Changes to a nanobody against a bacterial response regulator receiver domain-containing protein

The target is a bacterial response regulator receiver domain-containing protein: MSAEPPVIAIVDDEPRMRSALCRLLRVRGYAAVPFEDPALFLQTLETRKYGCVVLDLHMPEINGFDVLECVSRQAEMVPVIVITGHDQPGSAERVQRLGALVYLTKPVDEEPLLRAIEAALAPPGQTQDSQASEHPARES

The starting nanobody, numbered sequentially along its chain, is: QVQLQESGGGLVQAGGSLRLSCAASGSISSKIWIGWYRQAPGKQREFVAISNSRNRRLAGSVKGRFTISRDNAKNTVYLQMNSLEPEDTAVYYCNVFLGSGEYWGQGTQVTVSA

In silico complex, binder last:
Amino acid sequence: MSAEPPVIAIVDDEPRMRSALCRLLRVRGYAAVPFEDPALFLQTLETRKYGCVVLDLHMPEINGFDVLECVSRQAEMVPVIVITGHDQPGSAERVQRLGALVYLTKPVDEEPLLRAIEAALAPPGQTQDSQASEHPARES
Amino acid sequence: QVQLQESGGGLVQAGGSLRLSCAASGSISSKIWIGWYRQAPGKQREFVAISNSRNRRLAGSVKGRFTISRDNAKNTVYLQMNSLEPEDTAVYYCNVFLGSGEYWGQGTQVTVSA
Repeated sequence: MSAEPPVIAIVDDEPRMRSALCRLLRVRGYAAVPFEDPALFLQTLETRKYGCVVLDLHMPEINGFDVLECVSRQAEMVPVIVITGHDQPGSAERVQRLGALVYLTKPVDEEPLLRAIEAALAPPGQTQDSQASEHPARES
Repeated sequence: QVQLQESGGGLVQAGGSLRLSCAASGSISSKIWIGWYRQAPGKQREFVAISNSRNRRLAGSVKGRFTISRDNAKNTVYLQMNSLEPEDTAVYYCNVFLGSGEYWGQGTQVTVSA
């Protein structure tokens, strides 16, 4: 297998934020692919593998929660880092219920974002199917 | 606001094992991701492991040697560290994002001698 760097999808309809995120990630050595249109991003999930997705909930024409729901239904769920310009009551809980790794508010600080990306790009842990000791209530 | 307290660090010989604990003040939903990071002297803090009730991710350098687990009844996350190497020497920190906030523990020292 080739040792290609993992690709980060950036789904945000605001061009300045999308460009800033791409620049930040590329300077740090990540491959970043911007998407203005979340529908186009979702179509690529059928044929492309991403290491993680940075998803903006603030997309006035397309509901970011619906995008997150689509991603969360994939057989191989890609980690999602959610960003939002407007933190409403219940949004963080809903995002987390859909399996997002983190929920960040704008303006997005560089360090928490990069930490979340590092965690998202890490390989999955040991299989749950092979160990009963991975049960959350009884781990020793 | 939440407080995190790490414990279980110490001095161990290479090849040995340690179990770190991270106790959280108050109840944290099982859906919330709780992670471990570490920082060696003169180096940047780096990711070690993260989990919620269903999913786990571990840094490639520790996968196969470390496991992460959680006891929701005790609000505690564990990092089982086996086959320790001198490169694992660091202060280990527990971390959680709760809502839009990020919280850290004080850290626990792990020292692995050759």

All structures and outcomes here are computed predictions, and none has been confirmed by experiment.

1. All told, the Arg56His+Ser100Trp mutant is predicted to bind far more weakly than the starting design. His56 keeps a backbone hydrogen bond with target Gly125 but loses the arginine's bond to Gln128. In CDR3, Trp100 lies against target Ala92 instead of Tyr103, and the binder shifts, perhaps to accommodate the large ring.

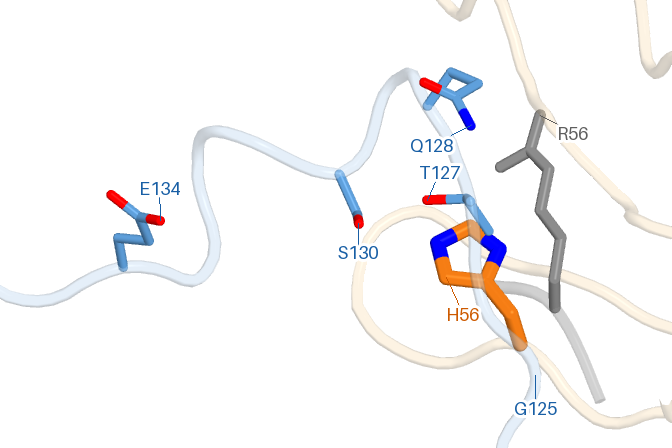
Arg56His near target Gly125, Thr127 and Gln128, with the old side chain gray, the new one orange and target residues blue. These views use one predicted model apiece and draw its polar contacts as dashes; the text follows the consensus of the predictions, so the two can differ.

2. With Ser53Val+Ala59Tyr present, the binder's hold is expected to loosen greatly. In the starting CDR2, Ser53 has no stable partner and Ala59 only grazes target Ala122. The mutant cannot be placed reliably on the target, so contacts do not explain the loss.

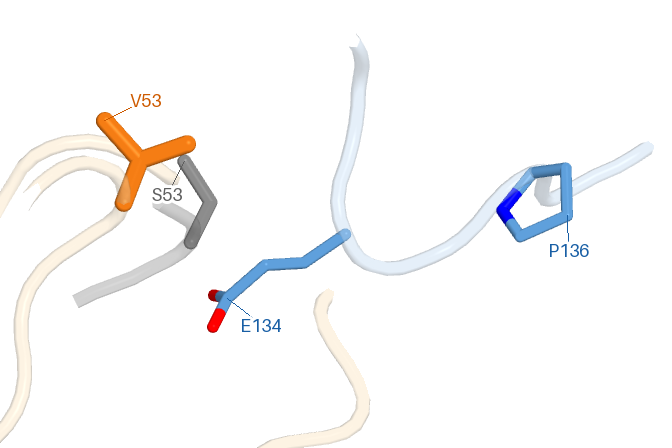
Ser53Val with target Glu134 and Pro136.

3. For Trp33Leu+Arg56Met+Phe97Val, the prediction is much weaker binding. The changes remove the aromatic rings that meet target Leu101, Val102 and Leu104, along with the arginine that bonds to Gln128. Smaller side chains may cover this hydrophobic patch poorly, but no dependable complex emerges to show it.

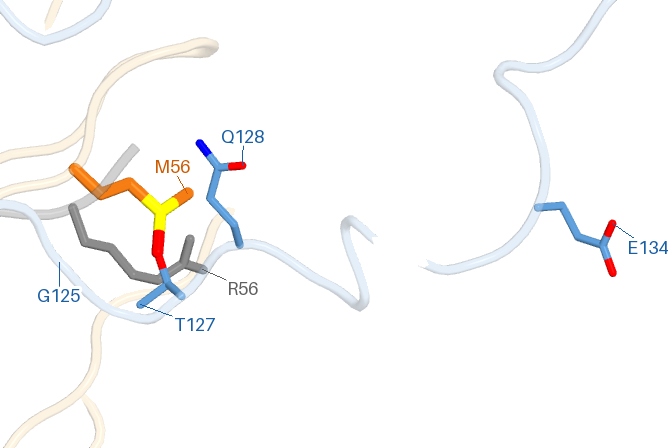
Arg56Met with target Gly125, Thr127 and Gln128.

4. Overall, Phe97Trp+Ser100Thr is predicted to bind more strongly and becomes the best design so far. Trp97 keeps target Val102 and Leu104 and also reaches Pro112, while Thr100 adds target Asp87 and Thr105 to the existing Tyr103 contact. The binder shifts, bringing its Trp33 and Asn55 against target Met77. Modest growth at both CDR3 positions plausibly covers the target's strand better, though their contributions cannot be separated.

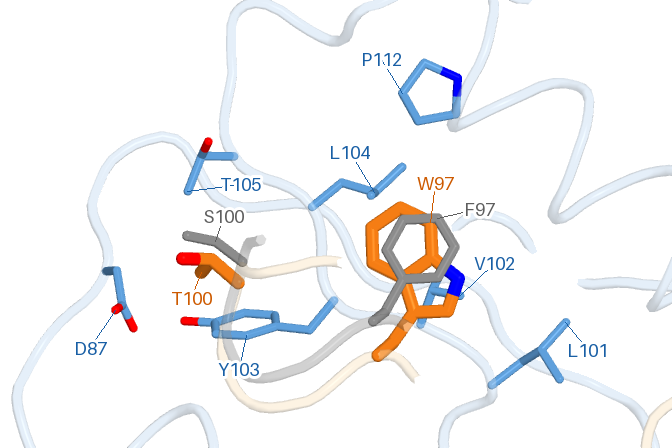
Phe97Trp+Ser100Thr with target Asp87, Val102, Tyr103, Leu104, Thr105 and Pro112.

5. Once Trp33Ile+Trp97Phe+Thr100Tyr is introduced, the modelled hold is far looser than in the best design so far. Ile33 loses target Met77 and cannot donate the tryptophan's hydrogen bond to the target Gly99 backbone. In the shifted complex, Phe97 gains target Arg115 and Ala116 but misses Leu104. Tyr100 only skims target Asp87 and Thr105, suggesting that a ring fits poorly there.

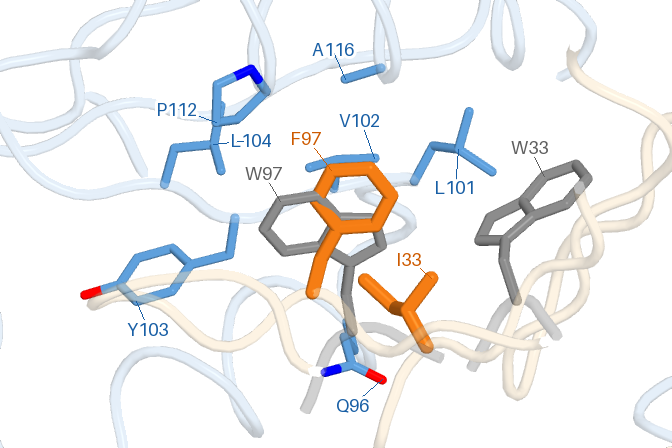
Trp33Ile+Trp97Phe with target Gln96, Leu101, Val102 and Pro112.

6. The computed result for Leu58Pro+Gly99Tyr is a large drop in binding. Proline has no backbone amide hydrogen, and the hydrogen bond from position 58 to target Pro123 disappears. Tyr99 gains contacts with target helix residues Ala92, Glu93 and Gln96, but neighbouring Thr100 loses target Tyr103. Either change could be responsible.

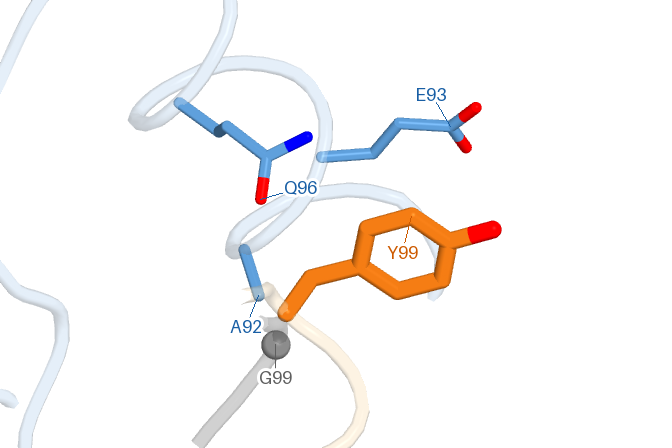
Gly99Tyr with target Ala92, Glu93 and Gln96.

7. Taken together, Leu58Gln+Gly99Arg is predicted to weaken binding severely. Gln58 preserves the backbone bond to target Pro123, and Arg99 forms a salt bridge with target Asp87. However, the binder moves and its Thr100 leaves target Tyr103 and Thr105, a loss that may outweigh the new charge pair.

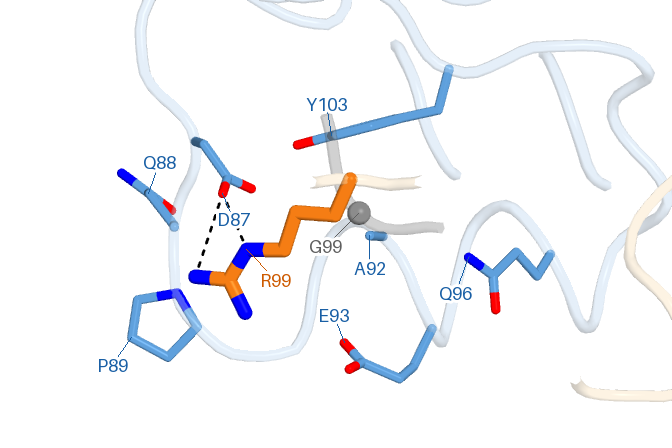
Gly99Arg with target Asp87, Ala92 and Tyr103.

8. Provided Thr100Lys+Glu102Tyr is present, the grip is expected to slacken sharply. Lys100 keeps none of the threonine's contacts, and neutral Tyr102 cannot form the salt bridge to target Arg115. It meets target Leu40 instead as the binder repositions, which suggests that the original pair helps anchor CDR3.

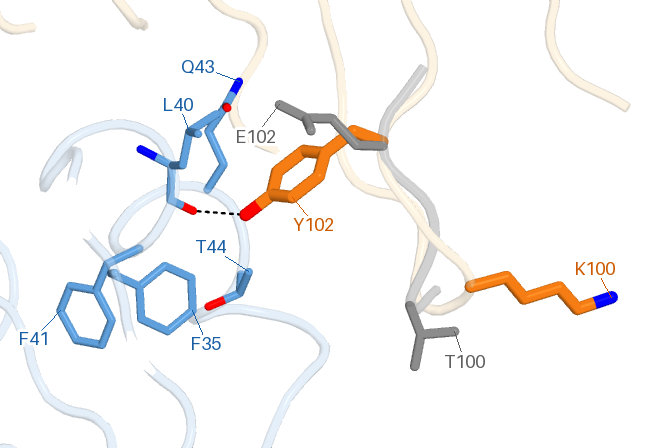
Thr100Lys+Glu102Tyr, with the old binder overlaid on the new pose, near target Leu40, Phe41 and Gln43.

9. For Ile50Trp+Leu58Ala, predicted binding falls far below that of the best design so far. Ala58 retains the backbone bond to target Pro123, and Trp50 extends from target Ala119 to Leu101 and Val102. The added bulk may disturb binder Trp33, which loses its hydrogen bond to target Gly99.

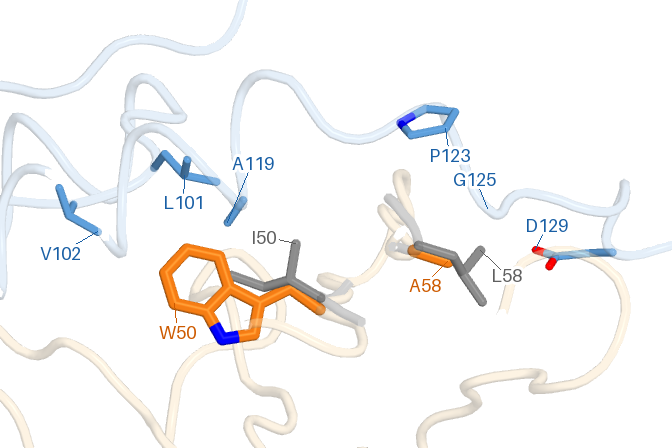
Ile50Trp+Leu58Ala with target Leu101, Val102, Ala119 and Pro123.

10. In sum, the Ile50Phe+Arg56Trp mutant is predicted to bind much more weakly. Large rings replace the CDR2 residues that meet target Ala119 and Gly125. Crowding is possible, but the mutant's placement is too uncertain to reveal a cause.

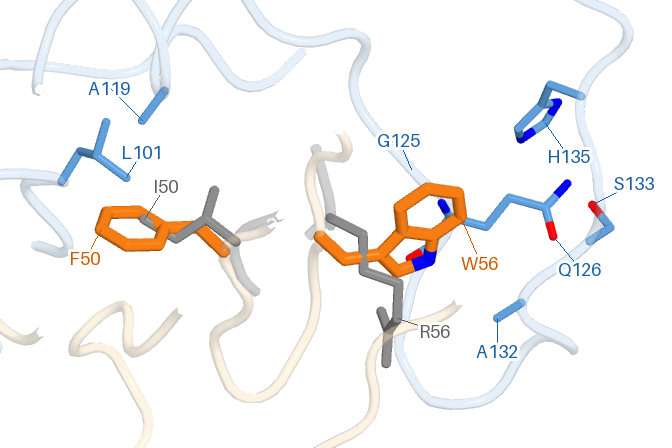
Ile50Phe+Arg56Trp with target Leu101, Ala119 and Gly125.

11. With Ala59Val+Trp97Met in place, the computed hold loosens greatly. Val59, like alanine, only brushes target Ala122. Met97 keeps target Val102 and Pro112 but loses Leu104, and binder Thr100 loses target Tyr103. A flexible chain seems a poor substitute for the broad, flat indole.

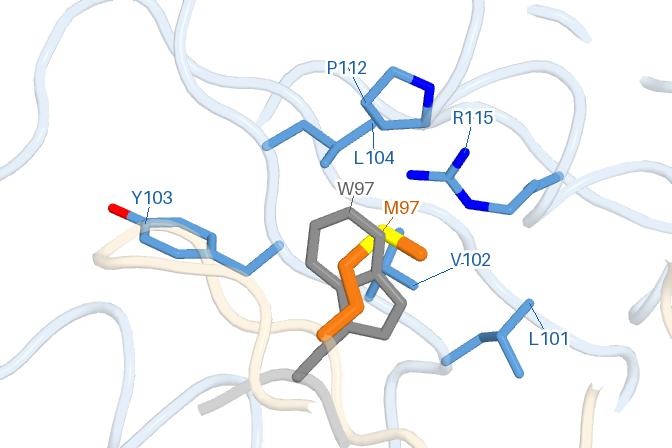
Trp97Met with target Val102, Leu104 and Pro112.

12. The prediction for Leu98Gln+Gly99Leu is a steep loss of binding. Both original CDR3 residues make only glancing contact around target Gln96, and the mutant has no reliable placement. Glycine may allow a loop shape that larger residues hinder, although this is not tested alone.

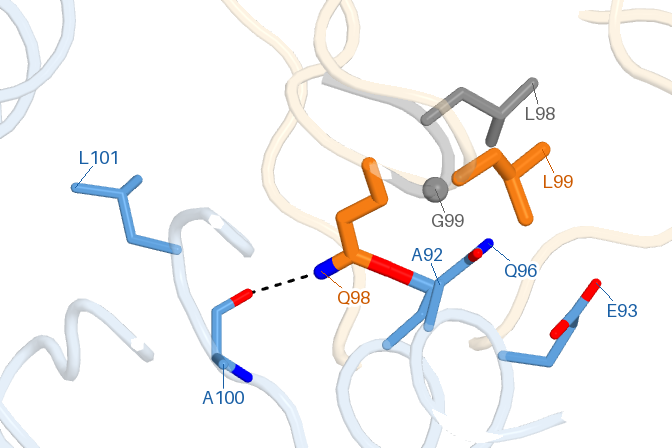
Leu98Gln+Gly99Leu with target Ala92, Glu93 and Gln96.

13. All told, Arg56Ser+Trp97Asn is expected to bind far more weakly. Ser56 maintains the backbone bond with target Gly125. Small, polar Asn97 keeps only Val102 of the target's hydrophobic patch, and the shifted binder's Thr100 loses target Tyr103 and Thr105. These losses make position 97 the likelier cause.

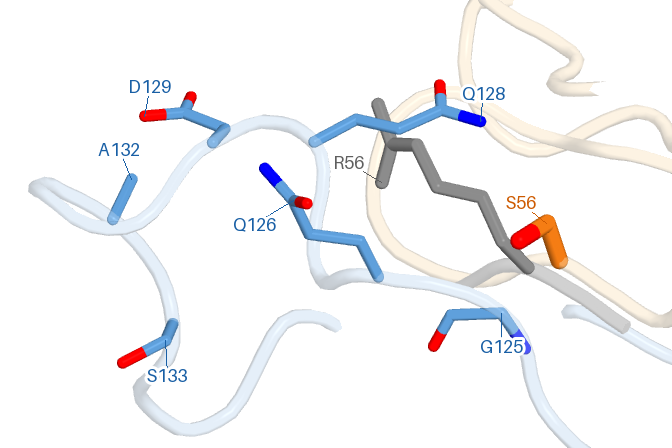
Arg56Ser with target Gly125, Gln126 and Gln128.

14. When Ser29Met+Ile32Thr+Arg54Asn is present, the predicted hold tightens, and all three changes carry forward. In CDR1, Ser29 has no lasting contact, whereas the longer Met29 lies along target helix residues Glu93, Gln96 and Arg97. Thr32 touches target Gln96 more lightly than isoleucine, position 54 stays unengaged, and binder Lys31 gains target Gly99. The methionine is a plausible but unproven source of the gain.

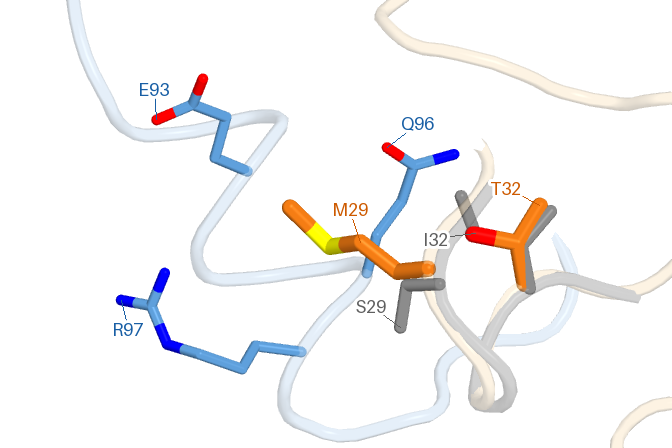
Ser29Met+Ile32Thr with target Glu93, Gln96 and Arg97.

15. For Leu58Tyr+Ala59Pro, computed binding is much weaker than in the best design so far. Both positions keep their contacts, so nothing local explains the drop. Elsewhere, binder Met29 loses target Glu93, and binder Trp33 and Asn55 lose target Met77, possibly because proline constrains CDR2.

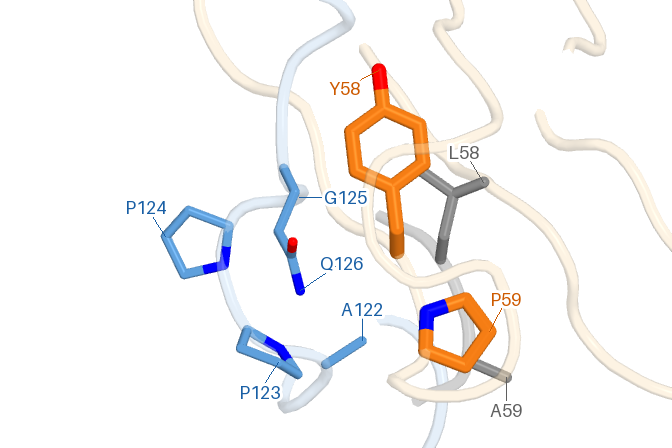
Leu58Tyr+Ala59Pro with target Ala122, Pro123 and Gly125.

16. Overall, Asn55Phe+Arg57Lys+Gly99Ala is predicted to bind far less well. Phe55 still meets target Met77. Lys57 keeps the hydrogen bonds to the target backbone at Ala120 and Ala122 but loses the arginine's contacts with Pro79 and Pro124. Ala99 rests against target Ala92 and Tyr103 while the binder shifts and its Thr100 loses its partners, so even a methyl group at 99 may be disruptive.

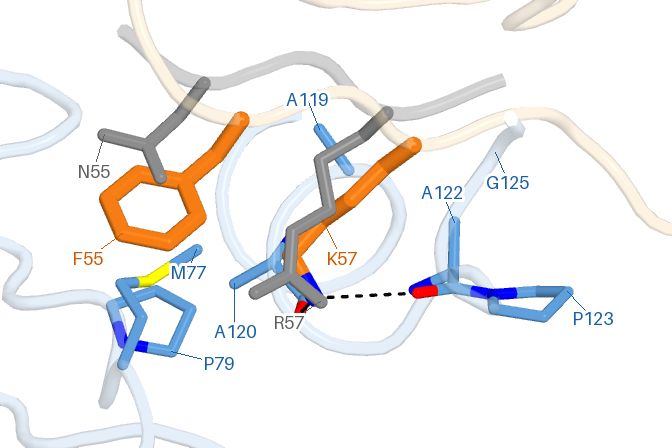
Asn55Phe+Arg57Lys with target Met77, Pro79, Ala120 and Ala122.

17. With Arg56Ala+Gly101Arg present, the hold is expected to tighten, and both changes are kept. Ala56 preserves the backbone bond and packing with target Gly125, suggesting that a long side chain is unnecessary there. Arg101, like the glycine, has no stable partner. Binder Ile50 gains target Leu101 and binder Trp104 loses target Arg115, but these contacts do not clearly explain the improvement.

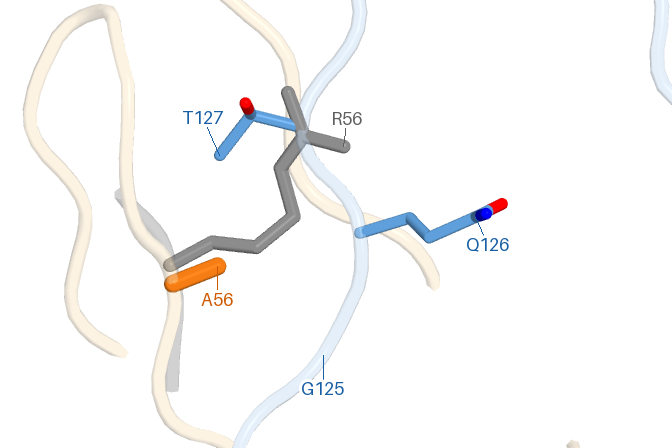
Arg56Ala with target Gly125, Gln126 and Thr127.

The best design overall carries Ser29Met+Ile32Thr+Arg54Asn+Arg56Ala+Phe97Trp+Ser100Thr+Gly101Arg. It has a confidently modelled interface and is predicted to bind far more strongly than the starting nanobody.

Its sequence is: QVQLQESGGGLVQAGGSLRLSCAASGSIMSKTWIGWYRQAPGKQREFVAISNSNNARLAGSVKGRFTISRDNAKNTVYLQMNSLEPEDTAVYYCNVWLGTREYWGQGTQVTVSA

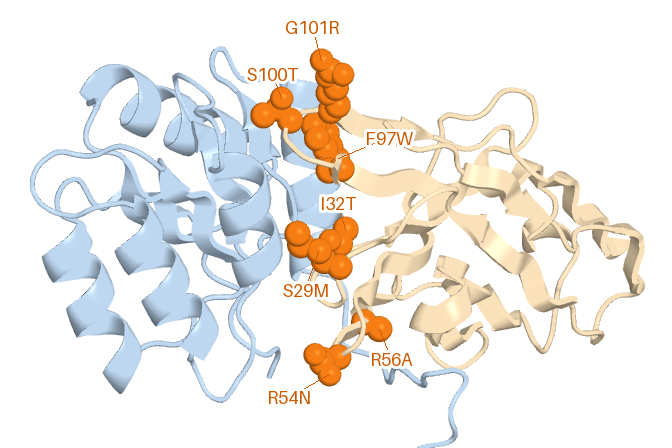
The whole final complex, with the target pale blue, the binder pale orange and side chains that differ from the start as orange spheres.

The predictions favor aromatic cover of the target's hydrophobic surface, with binder Trp97 over target Val102, Leu104 and Pro112, and binder Trp33 against target Met77 and Leu101. In CDR3 they favor glycine at 99, a compact threonine at 100 beside target Tyr103 and Thr105, and acidic Glu102 opposite target Arg115. In CDR1, a long Met29 and a hydrogen-bonding Thr32 appear to suit the target helix around Gln96. In CDR2, the favored arrangement has medium-sized Ile50 on target Ala119, Arg57 bonding to the target backbone, and the main chain at 56 and 58 pairing with target Gly125 and Pro123.

The predictions disfavor smaller residues at binder positions 33 and 97, aromatic rings at 50 and 56, proline at 58, replacement of Ala59 or Gly99, bulky residues at 100, and loss of the charge at 102. Because every mutant combines changes, each preference is an inference. Throughout, new contacts tend to accompany better predicted binding only when the existing CDR3 packing survives.